Designing a minibinder for TBC1 domain family member 7

The target is TBC1 domain family member 7 from Obtectomera.

Target sequence: MTDERNFRSSYYEKVGCRGVEEKKSLEILMKEKPWDRVKLKQFCLRFTVPAAYRNLVWKVLLDILPVYTDSHEYVMEQRTDQYNDLLYAAEMLDRVSKTTPRSEVLLAMWLLELEERKPPNFPDSNICSANTFIPIANTLYKLCDSEVDVYWICKRLTEIVKSMQKDLPKLREAFQTMLEKEDADLYK

Starting binder: MTRRRLRRLLRLLRYYIERRFKGNDDLLIIINFFENAVDDVDEFEEYGEVFRFVRNILFDSPRS

Every structure and outcome here is computed, and none has been measured in an experiment.

The starting binder is our first template, the design on which replacements are made. Its N36, in helix 2, only grazes target T48, V49 and W58. What happens when N36G removes the side chain?

The replacement is predicted to be neutral, and the template stays. The glycine lies at the edge of contact with target R54 and L143, while binder L13 loses its packing on target L171. The asparagine probably contributes too little to be missed.

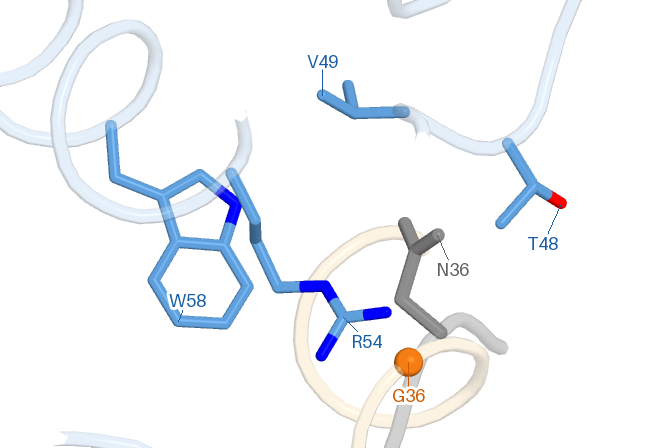
N36G near target T48, V49, R54 and W58, with the old side chain in gray, the new residue in orange and the target's residues in blue. Dashes in these pictures mark polar contacts in a single prediction; the discussion ignores those that don't recur across predictions.

Binder R5 rests on target L186, N56 hydrogen-bonds to the backbone of target N131, and D60 makes a backbone hydrogen bond to target R172. How does a mutant with R5Y, N56Q and D60N fare?

It is expected to make little difference and is set aside. Y5 still packs on target L186, but Q56 and N60 keep only faint contacts. Hydrogen bonds to target C44 and N138 also disappear, while binder L28 gains packing on target K41 and C44, which may offset the losses.

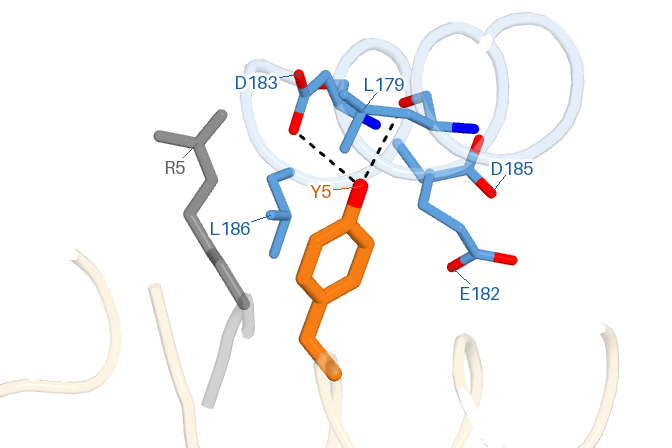
R5Y with target L179, E182, D183, D185 and L186.

In helix 2, binder D26 sets a charged side chain against the nonpolar I160 of the target. What would you expect from D26S?

This too is predicted to be neutral, so D26 remains. Serine keeps the contact with target I160, suggesting that the charge is not needed there. Elsewhere, binder R14 gains a hydrogen bond to the backbone of target C44, and binder E49 loses one to target N138.

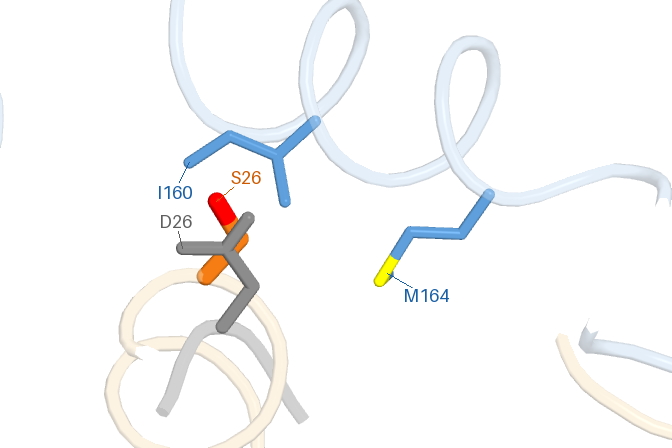
D26S beside target I160 and M164.

Now take L13Y, E49N and R63Q together. Binder L13, in helix 1, packs against target L171 and F175; E49, in helix 3, hydrogen-bonds to target N138; and R63, in the tail, has no lasting contact. Which way does this mutant go?

It is computed to be unfavorable and is dropped. The prediction cannot place it reliably on the target, so there are no new contacts to inspect. A bulky tyrosine with a polar hydroxyl may fit poorly in the leucine's hydrophobic site, but any of the three replacements could be responsible.

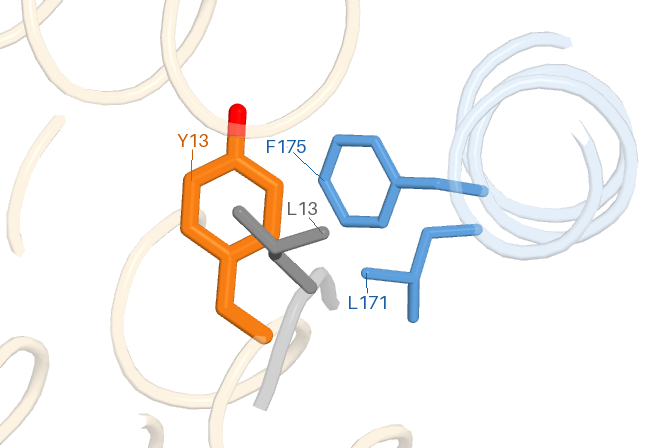
L13Y with target L171 and F175.

Binder I57, in helix 3, lies against target V161 and L168 and makes a backbone hydrogen bond to target R172. Does I57M, trading a branched side chain for a flexible one, matter?

It is expected neither to help nor to hurt, and the template keeps isoleucine. Methionine reaches the same two hydrophobic residues, although the hydrogen bond is lost. Either nonpolar side chain seems able to cover this patch.

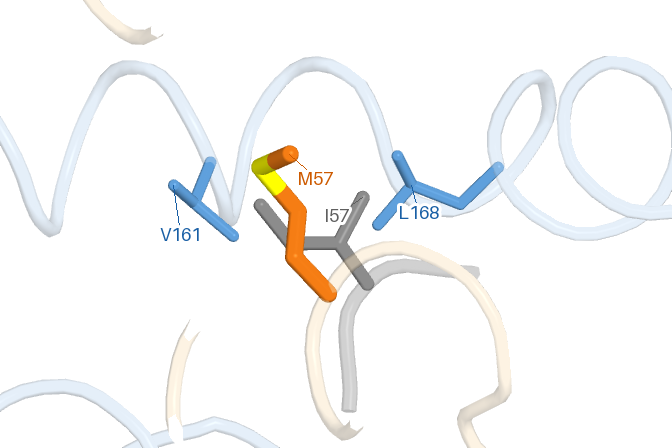
I57M against target V161 and L168.

What about K22P? Binder K22 sits in the loop between helices 1 and 2 and makes no consistent contact with the target.

The replacement is predicted to be beneficial, and this mutant becomes the template. Proline does not engage the target either, and binder E46 and L58 lose their contacts with target K142 and F175, respectively. The contacts therefore do not explain the gain. Proline restricts the backbone, so it may steady the turn between the helices.

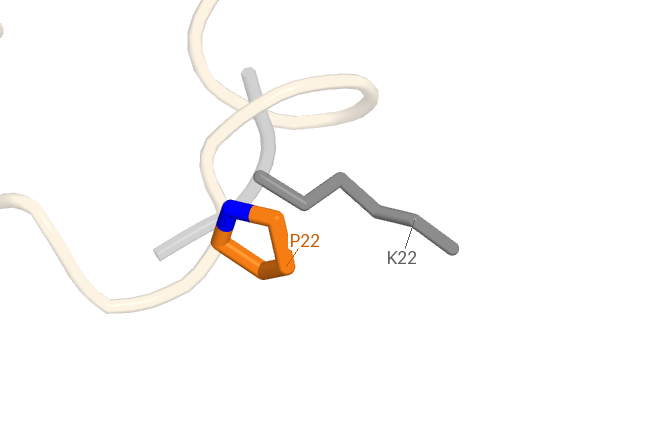
K22P, with no target residue near enough to be drawn.

The next mutant alters each helix, with Y16V, D40E and F44P. Binder Y16 packs on target L171, A174 and M178, D40 forms a salt bridge with target R54, and F44 has no regular partner on the target. What is the combined effect?

The set is computed to be favorable, and all three enter the template. The binder shifts on the target. V16 now meets target A174, F175 and M178, and E40 keeps the salt bridge while packing on target R54 and L143. P44 stays out of contact, and binder E46 recovers its salt bridge with target K142. A smaller residue at 16 and a longer acid at 40 may let the helices settle better, though no single replacement can take the credit.

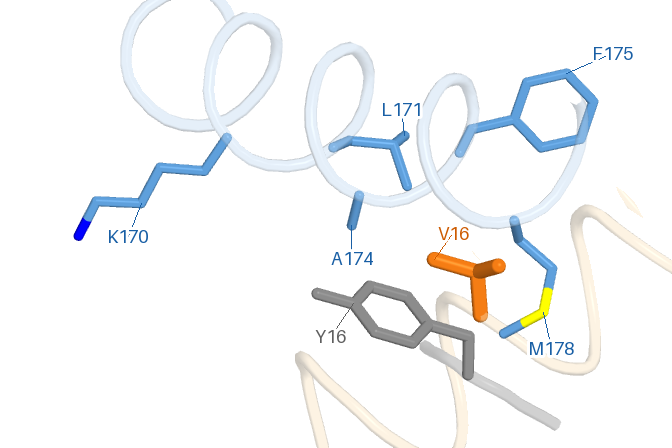
Y16V among target K170, L171, A174, F175 and M178.

Binder N32, in helix 2, hydrogen-bonds to the backbone of target C44 and leans on target W58. What does N32E do?

It is expected to hurt, and the template is unchanged. Glutamate only brushes target C44 and L45, with both of the asparagine's interactions gone. An amide can donate a hydrogen bond to a backbone carbonyl and a carboxylate cannot, which may account for the cost in this setting.

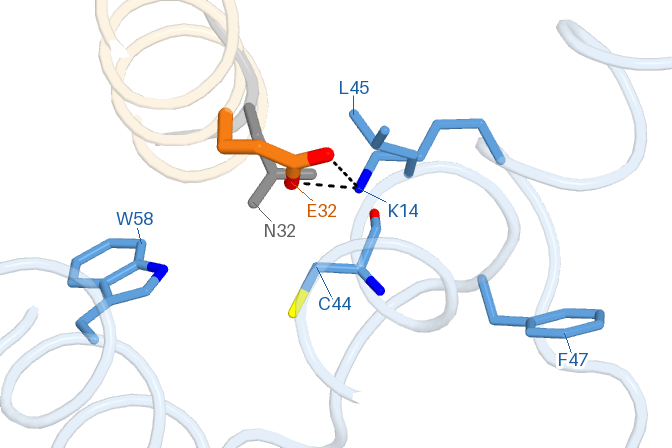
N32E near target K14, C44, L45, F47 and W58.

Suppose we combine L9R, L27M and E49A. Binder L9 touches target F175, L27 touches target M164, and E49 has its hydrogen bond to target N138. Where does the balance fall?

The prediction is neutral, and none of the three is kept. R9 scarcely reaches target F175 and A49 leaves the interface, while M27 spans target M164 and D167. Binder I30 and N32 also gain contacts, with target L157 and W58 respectively. Gains may be cancelling losses, and the hydrogen bond from binder E49 appears dispensable, at least in this company.

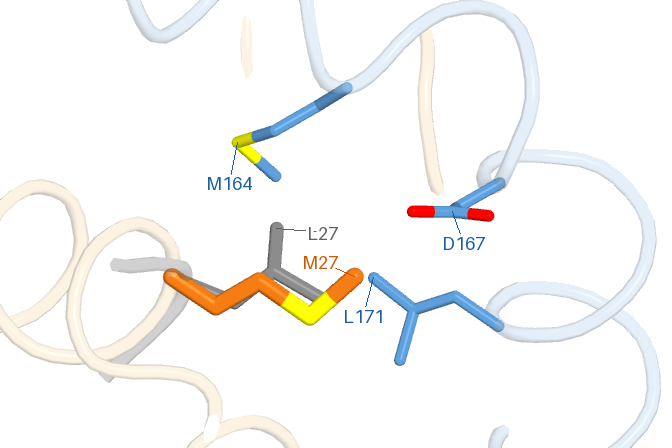
L27M with target M164, D167 and L171.

From the loop after helix 1, binder F21 lays its ring against target K170 and L171. How does F21K compare?

This replacement is predicted to be deleterious, so phenylalanine stays. The lysine makes only a glancing contact with target D167 and forms no salt bridge. Binder L13 also loses target L171, although binder R20 picks it up. The likely lesson is that this spot suits a broad nonpolar surface better than a flexible, charged chain.

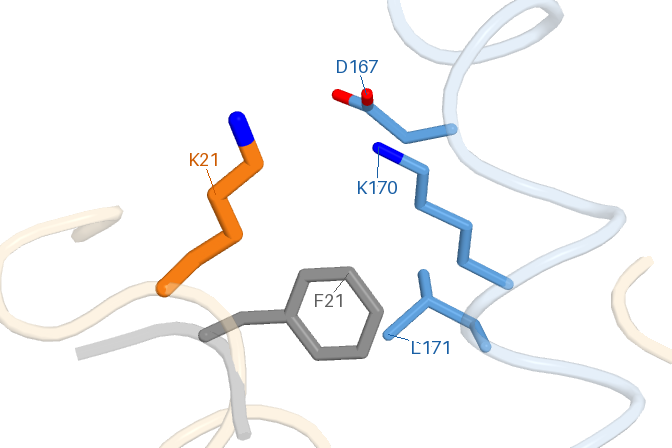
F21K beside target D167, K170 and L171.

What if N32E is paired with V41L? Binder N32 still bonds to the backbone of target C44 and packs on target W58, while binder V41, in the loop after helix 2, touches target K142.

Together they are expected to help, and both join the template. E32 packs on target C44 without the hydrogen bond, and binder L41 covers target L143 as well as K142, although binder E46 loses its salt bridge to the latter. Since N32E alone is computed to be unfavorable on the same template, V41L makes the difference, plausibly through its longer hydrophobic reach. We cannot tell whether it would do better still with asparagine at 32.

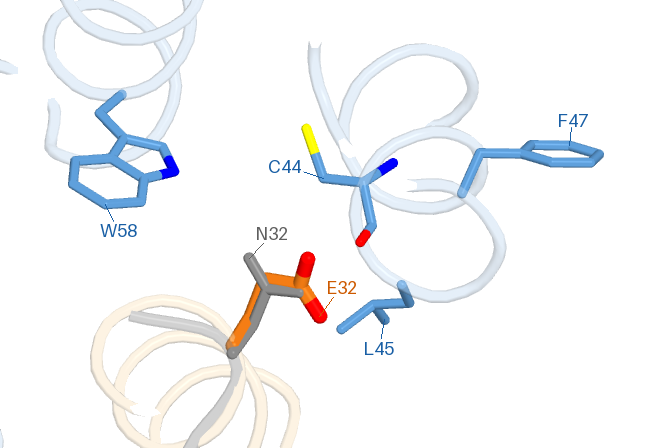
N32E with target C44, L45, F47 and W58.

Binder E18, in helix 1, has no stable contact with the target. Does reversing its charge with E18R change anything?

The computed effect is negligible, and E18 is retained. Arginine just skims target L45, so the position is probably too peripheral for its charge to count.

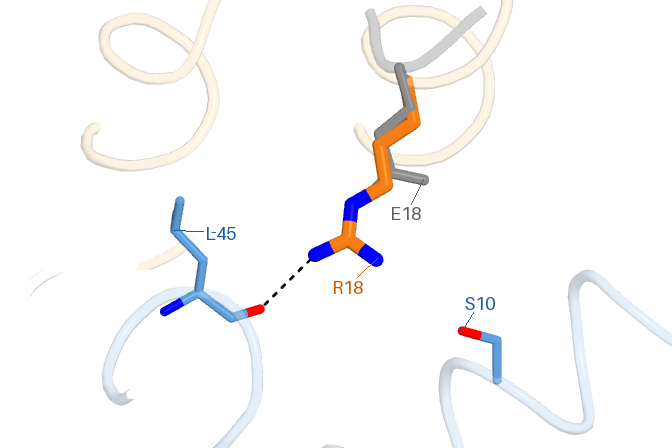
E18R near target S10 and L45.

Consider M1D, R5F and A37V. Binder M1 lightly touches target L186, R5 packs on that same leucine, and A37, in helix 2, lies just within reach of target T139 and L143. What do you predict?

The mutant is computed to be strongly unfavorable and is discarded. D1 has no steady contact, F5 still sits on target L186, and V37 now presses on target T139 and L143. Meanwhile binder F33 loses target T139, binder L41 loses target L143, and binder R8 gains a salt bridge to target E182 but loses one to D183. Valine may be crowding its neighbors, or the new N-terminal residues may suit the acidic stretch of the target poorly. The causes cannot be separated, though the earlier neutral mutant containing R5Y argues against blaming an aromatic ring at 5 alone.

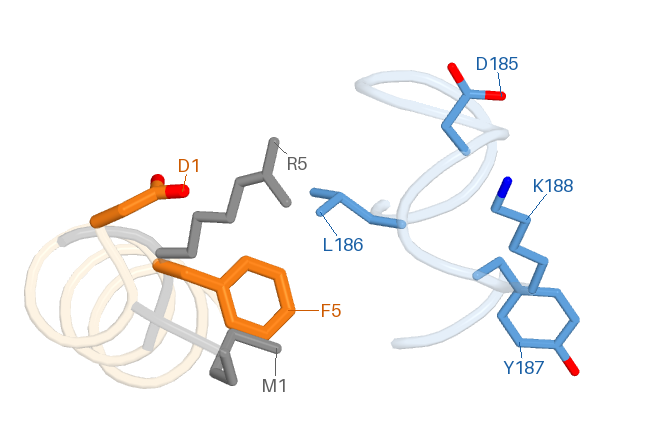
R5F and M1D with target D185, L186, Y187 and K188.

In the current template, binder I30 in helix 2 packs against target I160. What follows from I30M?

The replacement is predicted to be beneficial and is carried forward. Methionine contacts target L157, I160 and V161, although binder F33 and F59 give up contacts with target T139 and Q176, respectively. Its longer, unbranched side chain probably follows this hydrophobic surface more closely than isoleucine can.

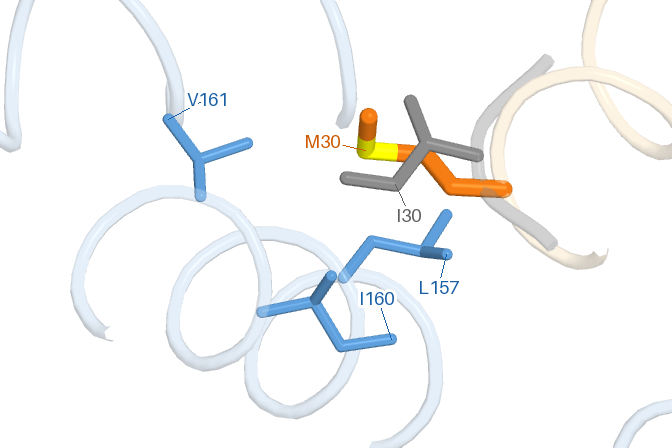
I30M against target L157, I160 and V161.

And L13M, where the binder's leucine lies against target L171 and F175?

No appreciable change is expected, and leucine stays. Methionine keeps only a marginal contact with target F175, and binder L12 and V16 lose some packing on the same target helix. The thinner contacts do not explain the level outcome, but the position seems to tolerate another nonpolar residue of similar size.

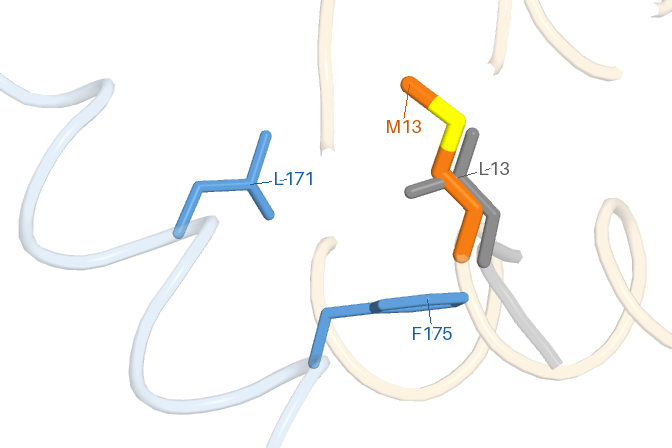
L13M with target L171 and F175.

The best design is therefore the template that carries Y16V, K22P, I30M, N32E, D40E, V41L and F44P. It is predicted to be far better than the starting binder, and its interface is modelled with confidence.

Final binder: MTRRRLRRLLRLLRYVIERRFPGNDDLLIMIEFFENAVDELDEPEEYGEVFRFVRNILFDSPRS

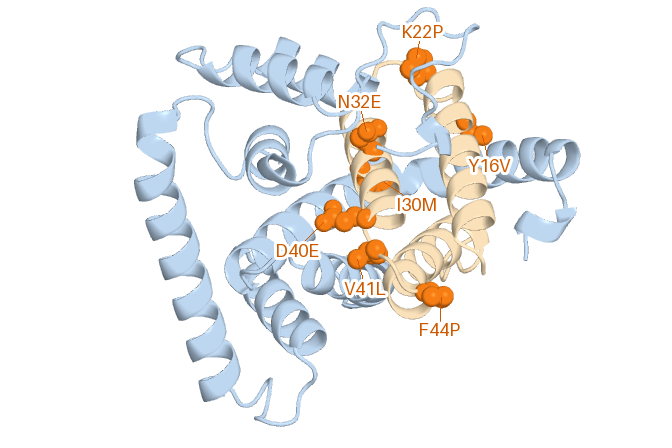
The whole final complex, with the target in pale blue, the binder in pale orange and the side chains that differ from the start as orange spheres.

So what does this target want from a binder? The predictions favor hydrophobic coverage from all three helices. In helix 1, binder L9, L12, L13 and a compact V16 gather around target F175, with the ring of binder F21 covering target L171 nearby. In helix 2, the long nonpolar M30 spans target L157, I160 and V161, and the aromatic F33 meets target W58, L140, L143 and L157. Just beyond it, leucine at binder position 41 reaches target K142 and L143. In helix 3, F53, I57 and L58 cover target I136, V161, L171 and F175 between them. Some of these roles, including those of binder F33 and F53, rest on modelled contacts alone.

Around that core, the favored design matches charges, with binder E40 facing target R54 and binder R5 and R8 facing the target's acidic E182, D183 and D185. The predictions also favor proline at binder position 22, away from the interface. They disfavor lysine at 21 and glutamate at 32 without leucine at 41. Less certainly, because the replacements come in groups, they advise against tyrosine at 13 and against combining a larger residue at 37 with a less positive N-terminus.